The starting design is a nanobody (VHH) of 122 residues, set against 4-coumarate:CoA ligase from Streptomyces mainly through its CDR2 and CDR3 loops.

Target sequence: MAGRTPTNIRGIVPADLEALLLGHHAIADAAVIGVPDPDGNEVPKAFVVRQRGAHLTEDEVIAYVASQVAPYKKVRRVEFLDSVPRAATGKILRRELRARERSSTPR

Starting design: QVQLQESGGGSVQPGGSLTLSCAASGYSFRSLALGWFRQAPGKENEGVAAINSIGGGTTYADSVKGRFTISRDNAKDTVYLRMNSLKPEDTAIYYCASYDVDRSTSTQRRYWGQGTQVTVSS

Folding the sequences together gives this model.
Amino acid sequence: MAGRTPTNIRGIVPADLEALLLGHHAIADAAVIGVPDPDGNEVPKAFVVRQRGAHLTEDEVIAYVASQVAPYKKVRRVEFLDSVPRAATGKILRRELRARERSSTPR
Amino acid sequence: QVQLQESGGGSVQPGGSLTLSCAASGYSFRSLALGWFRQAPGKENEGVAAINSIGGGTTYADSVKGRFTISRDNAKDTVYLRMNSLKPEDTAIYYCASYDVDRSTSTQRRYWGQGTQVTVSS
Repeated sequence: MAGRTPTNIRGIVPADLEALLLGHHAIADAAVIGVPDPDGNEVPKAFVVRQRGAHLTEDEVIAYVASQVAPYKKVRRVEFLDSVPRAATGKILRRELRARERSSTPR
Repeated sequence: QVQLQESGGGSVQPGGSLTLSCAASGYSFRSLALGWFRQAPGKENEGVAAINSIGGGTTYADSVKGRFTISRDNAKDTVYLRMNSLKPEDTAIYYCASYDVDRSTSTQRRYWGQGTQVTVSS
């Protein structure tokens, strides 16, 4: 089940959250994927590129989203990147973000 | 494609007020997130204020909170930045920007205006 319909179904949830994130003065780019929480539920994680010189914390991003969406759409985790991986068409390469999540398994 | 045209810049004394306008044309205005950015001489470009397309929520840089107000008028396809209690540190070129996200591909599109000068000096 999880592999068939996850966060990339039609892009409905990720695209809405991505649009919301881009409406923040300190965010230059954003991508959202679903990740499992400790209980196994799928929750949104945001990958955020800050505007240059901006000070923006994970907690501030989470609070910004939480104030504007229904509880199930809340972003639960945030990671800051220098850039969002995109194809030449501009499409977010979600597979690379998922691979990044797997590579967080440390050495 | 979206075209943005700023207006309302000028020179004012400290403590003065200005209202910047940004007229958008082309794309559906209601689906756009909109923001104001500024670049002072010798400084990095900074986000000043933004208003999202969902519920009209606003955010402000700490340096302008309480003094600047962003708003949008969907009937006129225009976003405004009302600037009160202006300080010399607010002197900059102010840029309007808009963003949308293609829901099917998550492709981001960004549009920028040409900029309008705001000068605050005694």

Every structure and outcome here is a computed view of the interface, and none is a laboratory measurement. Residues are numbered sequentially along each chain, not by an antibody scheme.

In CDR2, A50, N52, I54 and T59 cover a patch formed by target L20, G23, H24, H25, Y64 and Q68. In CDR3, V101 rests on target A19 and R103 forms a salt bridge with target D16, while the residues beyond them reach target R94, G90, R86 and A28. Framework F37 lies against target Q51. Each mutant is made from, and compared with, the best design so far, called the parent. All edits are to the binder.

The first mutant is T59Y/R110T. In CDR2, T59 sits against target H24, H25 and Y64 and hydrogen bonds to both the backbone and side chain of H25. In CDR3, R110 hydrogen bonds to the backbone of target A28. This mutant is predicted to engage the target far less strongly than the parent does, and it is dropped. It cannot be placed reliably, so its contacts are unknown. A tyrosine ring plausibly cannot copy threonine's close fit, although shortening residue 110 may also matter.

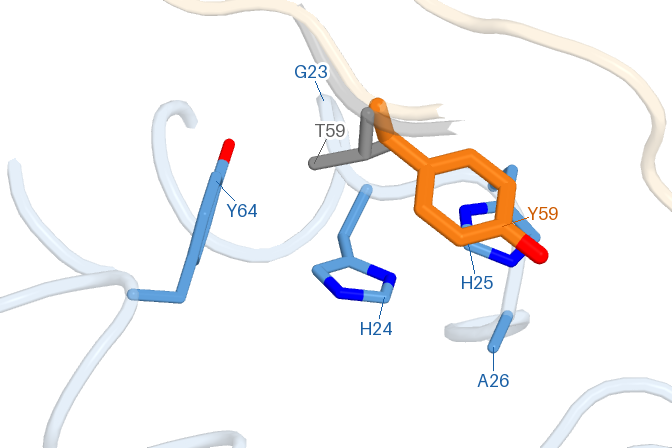
T59Y, laid onto the parent's pose near target H24, H25 and Y64, with the old side chain gray, the new one orange and target residues blue. The close-ups each come from a single predicted structure, whose polar contacts are dashed; some don't hold up in repeat predictions, and the text doesn't count them.

G57V/T59L changes two CDR2 residues: G57, which grazes target Q68, and T59, at the target's histidine pair. Binding is expected to fall sharply relative to the parent, which stays. No trustworthy pose emerges. Leucine has neither the hydroxyl nor the shape of threonine, and valine restricts a backbone that glycine leaves flexible, so either edit could be responsible.

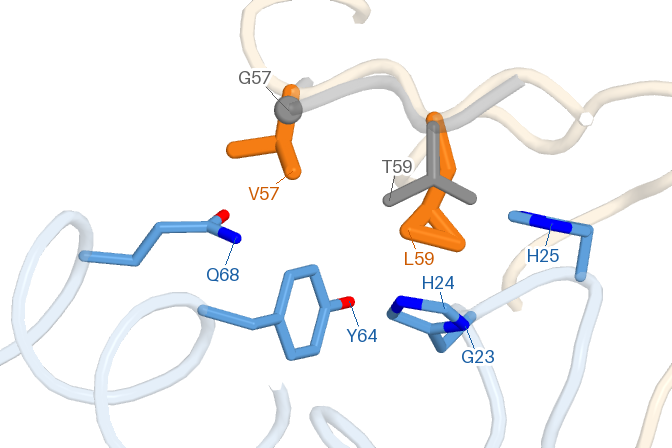
G57V/T59L, laid onto the parent's pose near target H24, H25, Y64 and Q68.

Y99L/S106R falls in CDR3, where Y99 has only marginal contact with target L22 and Q51, and S106 hydrogen bonds to target R94. The predicted association is strongly disfavored relative to the parent, and neither edit is kept. The binder's placement is uncertain. One likely difficulty is that arginine brings bulk and positive charge next to target R94.

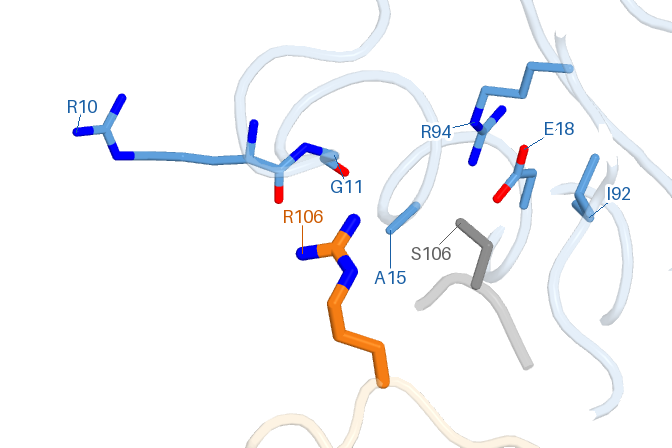
S106R, laid onto the parent's pose near target A15, E18, I92 and R94.

Y99V/S106G alters the same pair, the tyrosine near target L22 and the serine bonded to target R94. Set against the parent, this mutant is predicted to bind tighter, and it becomes the new parent. V99 now packs against target L22, and the G106 backbone hydrogen bonds to target R86. Elsewhere, the G57 backbone gains a hydrogen bond to target Q68, Q108 gains one to target D29, and R103 meets target V13. A compact hydrophobe may suit the target's leucine while glycine lets CDR3 settle, but the two contributions cannot be separated.

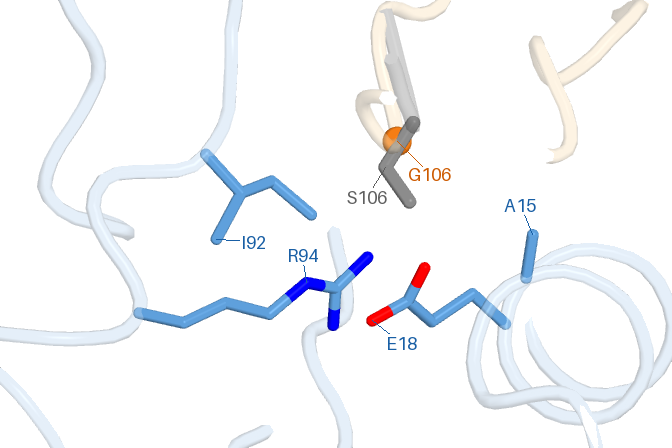
S106G, with target A15, E18, I92 and R94.

I54K/G106L replaces the CDR2 isoleucine resting on target L20 and the CDR3 glycine bonded to target R86. Judged against the parent, it confers greatly diminished predicted binding and is set aside. With no dependable pose, the reasons are inferences: lysine puts a charge at a hydrophobic contact, and leucine may crowd the loop at 106.

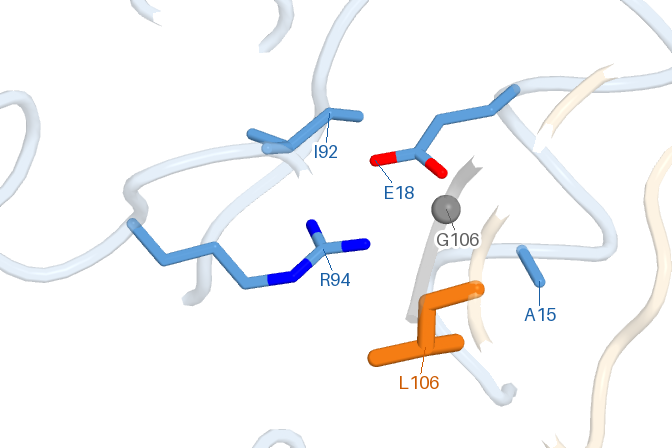
G106L, with target A15, E18, I92 and R94.

In G55V/T59V, both sites belong to CDR2. G55 brushes target Q68, and T59 holds its hydrogen bonds to target H25. When these edits are introduced, the modelled complex is much weaker, and the parent stands. The binder finds no clear position. Valine is about the size of threonine but lacks the hydroxyl, which suggests that size alone is not enough at 59. Losing the glycine could also distort the loop.

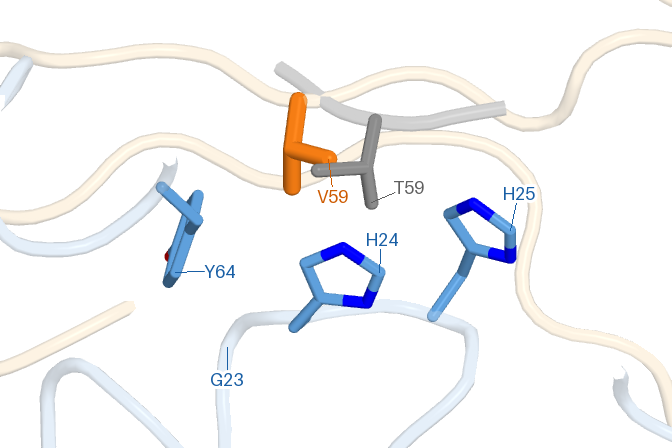
T59V, with target G23, H24, H25 and Y64.

T59L/T107Q exchanges two threonines, one at target H24, H25 and Y64, the other in CDR3 against target G90. The mutant is predicted to engage the target far more weakly than the parent and is discarded. Its contacts cannot be read with confidence. Leucine at 59 has now failed alongside two different edits, which casts suspicion on it, though a long, polar glutamine may also fit poorly at 107.

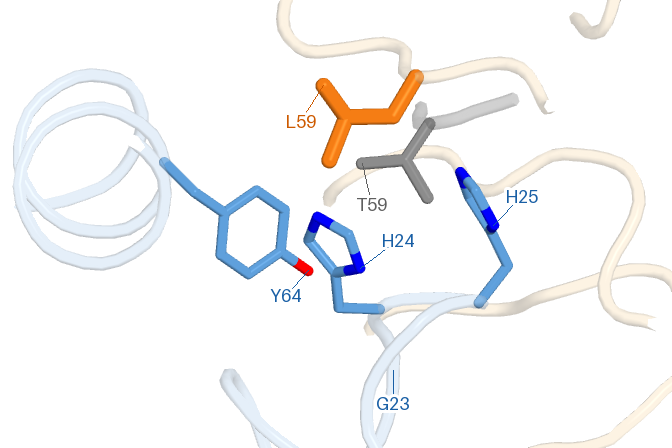
T59L, with target G23, H24, H25 and Y64.

N52D/R103F touches both loops. In CDR2, N52 lies against target L20 and G23 and hydrogen bonds to target Y64 and Q68. In CDR3, R103 contacts target V13 and pairs with target D16. Binding is expected to decrease steeply relative to the parent, which is retained. No reliable pose is found. Aspartate lacks asparagine's hydrogen bond donor and phenylalanine cannot form a salt bridge, so each loop may lose an anchor.

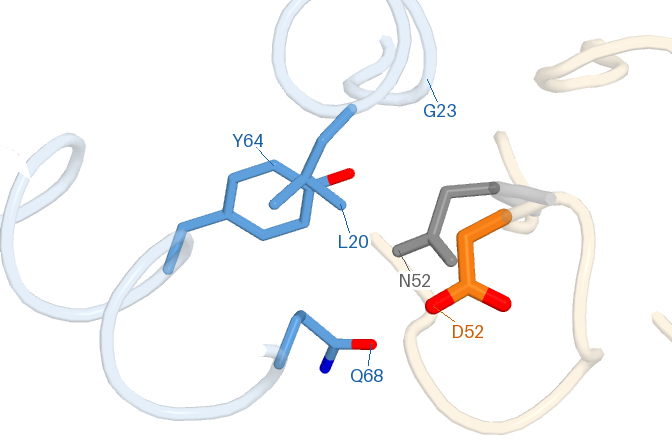
N52D, laid onto the parent's pose near target L20, G23, Y64 and Q68.

N52T/G106N replaces the asparagine bonded to target Y64 and Q68 and the glycine bonded to target R86. The computed association is disfavored relative to the parent, so the edits are not carried forward. The binder shifts on the target. T52 only skims target L20, Y64 and Q68, while N106 hydrogen bonds to the backbone of target A15 and, through its own backbone, to target R94. Binder V99, Q108 and R110 gain contacts with target A19, E18 and L22 respectively, but binder I54, G57 and T107 lose theirs with target L20, Q68 and G90. The new contacts apparently do not repay the loosening of CDR2.

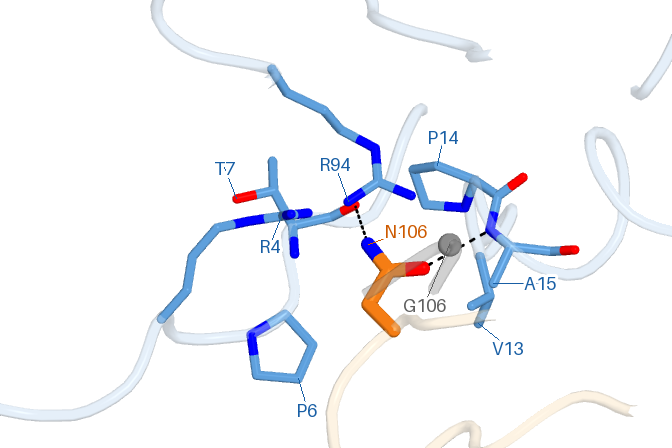
G106N, with the parent laid onto the mutant's pose, near target V13, P14, A15 and R94.

A50G/G56W/T107V combines three edits. In CDR2, A50 sits against target H24 and H25, and G56 just reaches target Q68. In CDR3, T107 rests on target G90. Of mutant and parent, the mutant is predicted to bind tighter, and all three edits pass into the new parent. V107 covers target K91 as well as G90. G50 makes only light contact with target G23 and H25, but neighbouring I51 gains a backbone-to-backbone hydrogen bond with target G23. R103 loses its contact with target V13. Broader packing at 107 and a closer approach of CDR2 are both plausible causes. W56 still scarcely meets target Q68, so its contacts explain little.

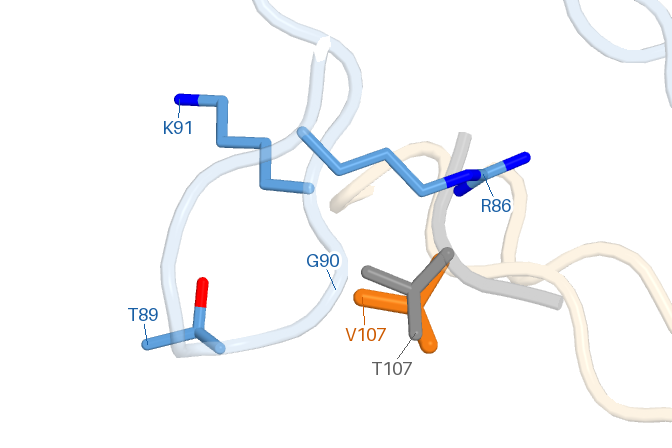
T107V, with target R86, T89, G90 and K91.

V101W/R110T lies in CDR3. In this parent, V101 nestles against target A15 and A19, and R110 lightly touches target L22, I27 and A28. Judged against the parent, the pair confers much poorer predicted binding and is rejected. The pose is unresolved. Tryptophan is probably too large for the space valine fills against the helix, although R110T, present in an earlier failure too, cannot be cleared.

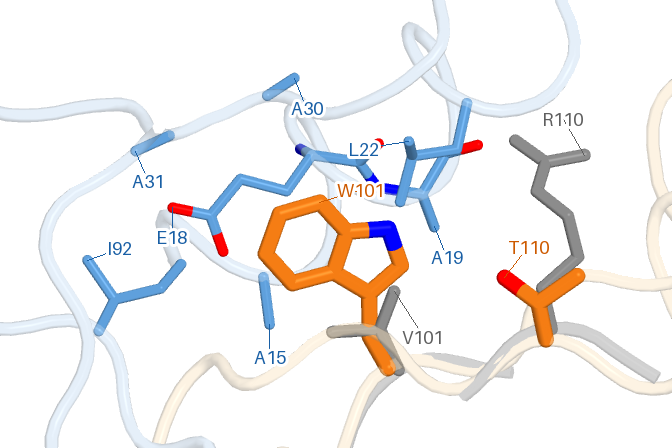
V101W/R110T, laid onto the parent's pose near target A15, E18, A19 and L22.

A33G/Q108R pairs CDR1 with CDR3. A33 is in faint contact with target A19, L22 and G23. Q108 lies against target L22 and R86 and hydrogen bonds to R86 and the backbone of target A30. With these edits introduced, the modelled complex is tighter, and the mutant becomes the parent. R108 keeps the packing, adds a salt bridge with target D29 and hydrogen bonds to the backbone of target A28. G33 has no lasting contact. V101 gains target E18 and R103 regains target V13, while I51 loses its backbone bond. The new charge pair may outweigh repulsion from nearby target R86, but an indirect benefit from G33 is also possible.

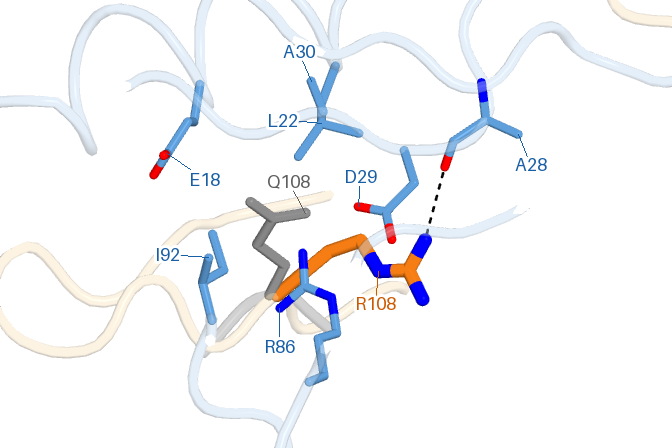
Q108R, with target L22, A28, D29, A30 and R86.

L34R/G50A/V99I spans all three loops. L34 in CDR1 grazes target G23, G50 grazes target G23 and H25, and V99 presses on target L22. The mutant is predicted to engage the target far less strongly than the parent, which remains in place. R34 makes no consistent contact, A50 returns to target H24 and H25, and I99 still meets target L22. Binder L32 gains target A19, but V101 loses target A15, E18 and A19. Added bulk may lift CDR3 off the helix, and since residue 34 usually points into the nanobody's core, arginine there could also disturb the loops.

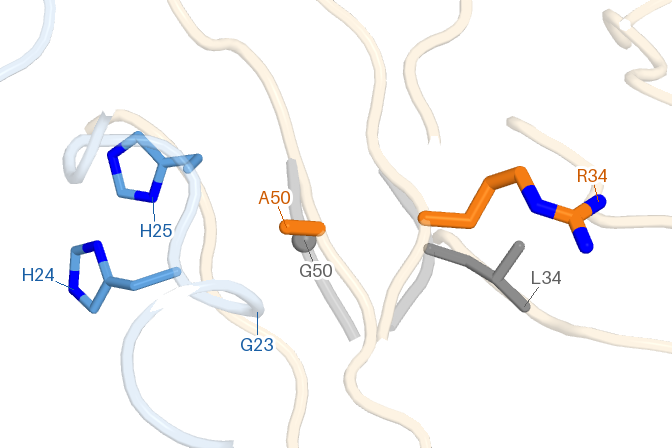
L34R/G50A, with target G23, H24 and H25.

G50Q/N52L changes the CDR2 glycine near target G23 and H25 and the asparagine that touches target L20 and bonds to target Y64 and Q68. Binding is expected to drop far below that of the parent, and the edits are abandoned. No convincing placement results. Glutamine may lack room at 50, and leucine cannot supply the side-chain hydrogen bonds at 52.

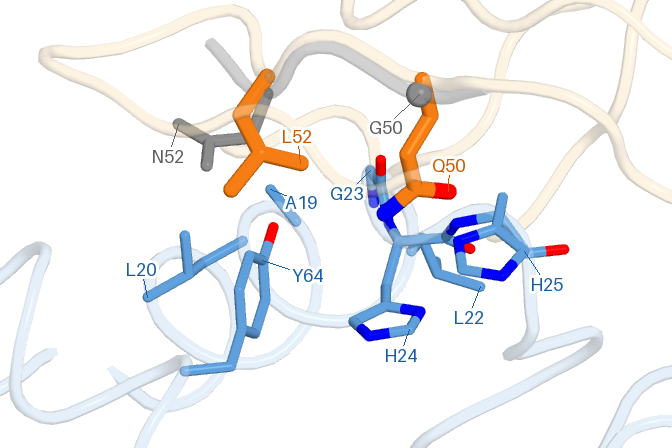
G50Q/N52L, laid onto the parent's pose near target L20, G23, H24, H25 and Y64.

T59S/V107L removes a methyl group from the residue against target H24, H25 and Y64, and lengthens the one against target G90 and K91. The predicted association is heavily disfavored relative to the parent, which is kept. S59 preserves the hydrogen bonds and histidine contacts but loses target Y64, and L107 loses target K91. V101 and R103 lose target E18 and V13, and T105 loses its backbone pairing with target I92. Threonine's methyl may therefore matter along with its hydroxyl, while leucine may push CDR3 out of place.

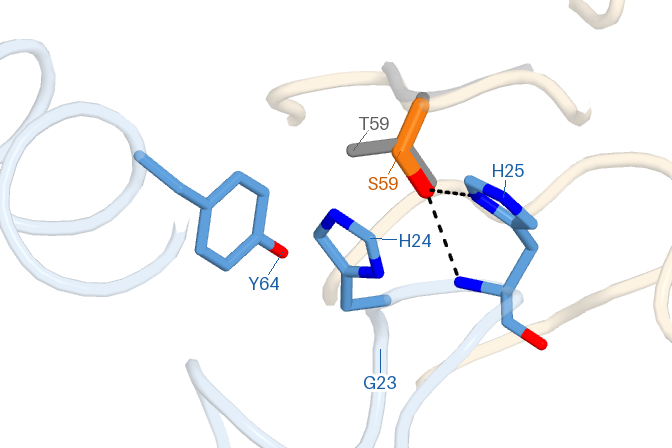
T59S, with target G23, H24, H25 and Y64.

T59S/V99I/R110I repeats the serine edit at the target's histidines and also changes V99, on target L22, and R110, bonded to the backbone of target A28. Compared with the parent, this mutant is predicted to bind far more weakly, and it is not kept. S59 again holds the histidines but loses target Y64. I99 stays on target L22, I110 has no stable contact, and F37 and V101 lose target Q51 and E18 respectively. The repeated loss at target Y64 supports a role for the methyl group, though the other edits may share the cost.

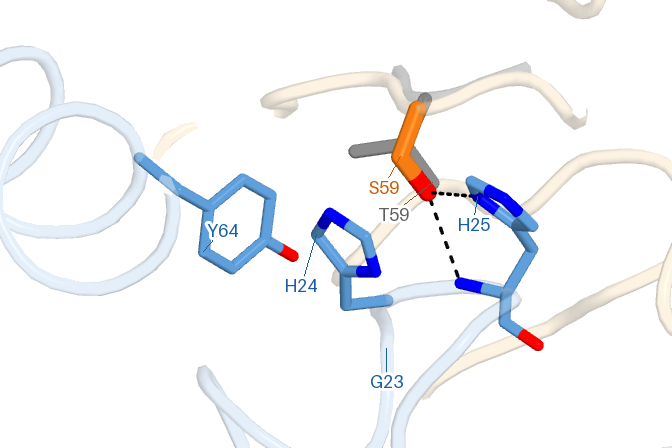
T59S, shown beside target G23, H24, H25 and Y64.

The best design overall is the parent produced by A33G/Q108R. Relative to the start it carries A33G/A50G/G56W/Y99V/S106G/T107V/Q108R, and it is predicted to bind far better, with a confidently modelled interface.

Final design: QVQLQESGGGSVQPGGSLTLSCAASGYSFRSLGLGWFRQAPGKENEGVAGINSIGWGTTYADSVKGRFTISRDNAKDTVYLRMNSLKPEDTAIYYCASVDVDRSTGVRRRYWGQGTQVTVSS

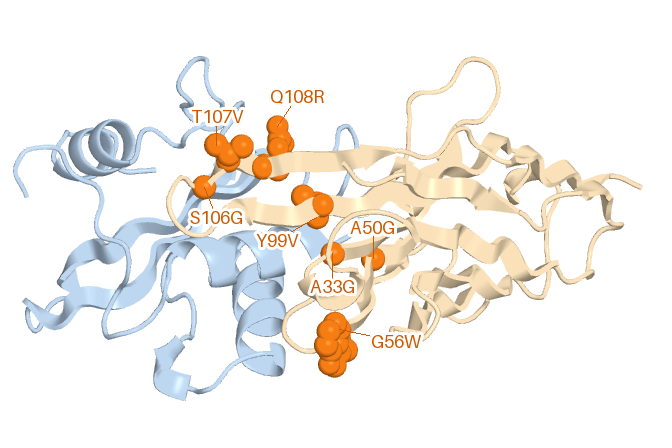
The whole final complex, with the target pale blue, the binder pale orange and the side chains that differ from the start as orange spheres.

Against this target, the predictions favor a precisely fitted, largely polar CDR2. Threonine at 59 offers both hydrogen bonds to target H25 and packing against target Y64, and every mutant replacing it fares far worse. Asparagine at 52 bonds to target Y64 and Q68, and hydrophobic I54 covers target L20. The framework supports this patch, with the Y60 and A61 backbones bonded to target H25, F37 on target Q51 and E44 paired with target R52.

In CDR3, the predictions favor compact valines at 99, 101 and 107, facing target L22, the A15 to A19 stretch, and G90 and K91. They favor glycine at 106, beside the backbone pairing of T105 with target I92, and arginines at 103, 108 and 110 for target D16, D29 and the A28 backbone. Because the edits always come in groups, each preference is an inference. Taken together, the predictions argue against adding bulk at 50, 99, 101, 106 or 107, placing charge at 34 or 54, and giving up the paired packing and hydrogen bonding of N52 and T59.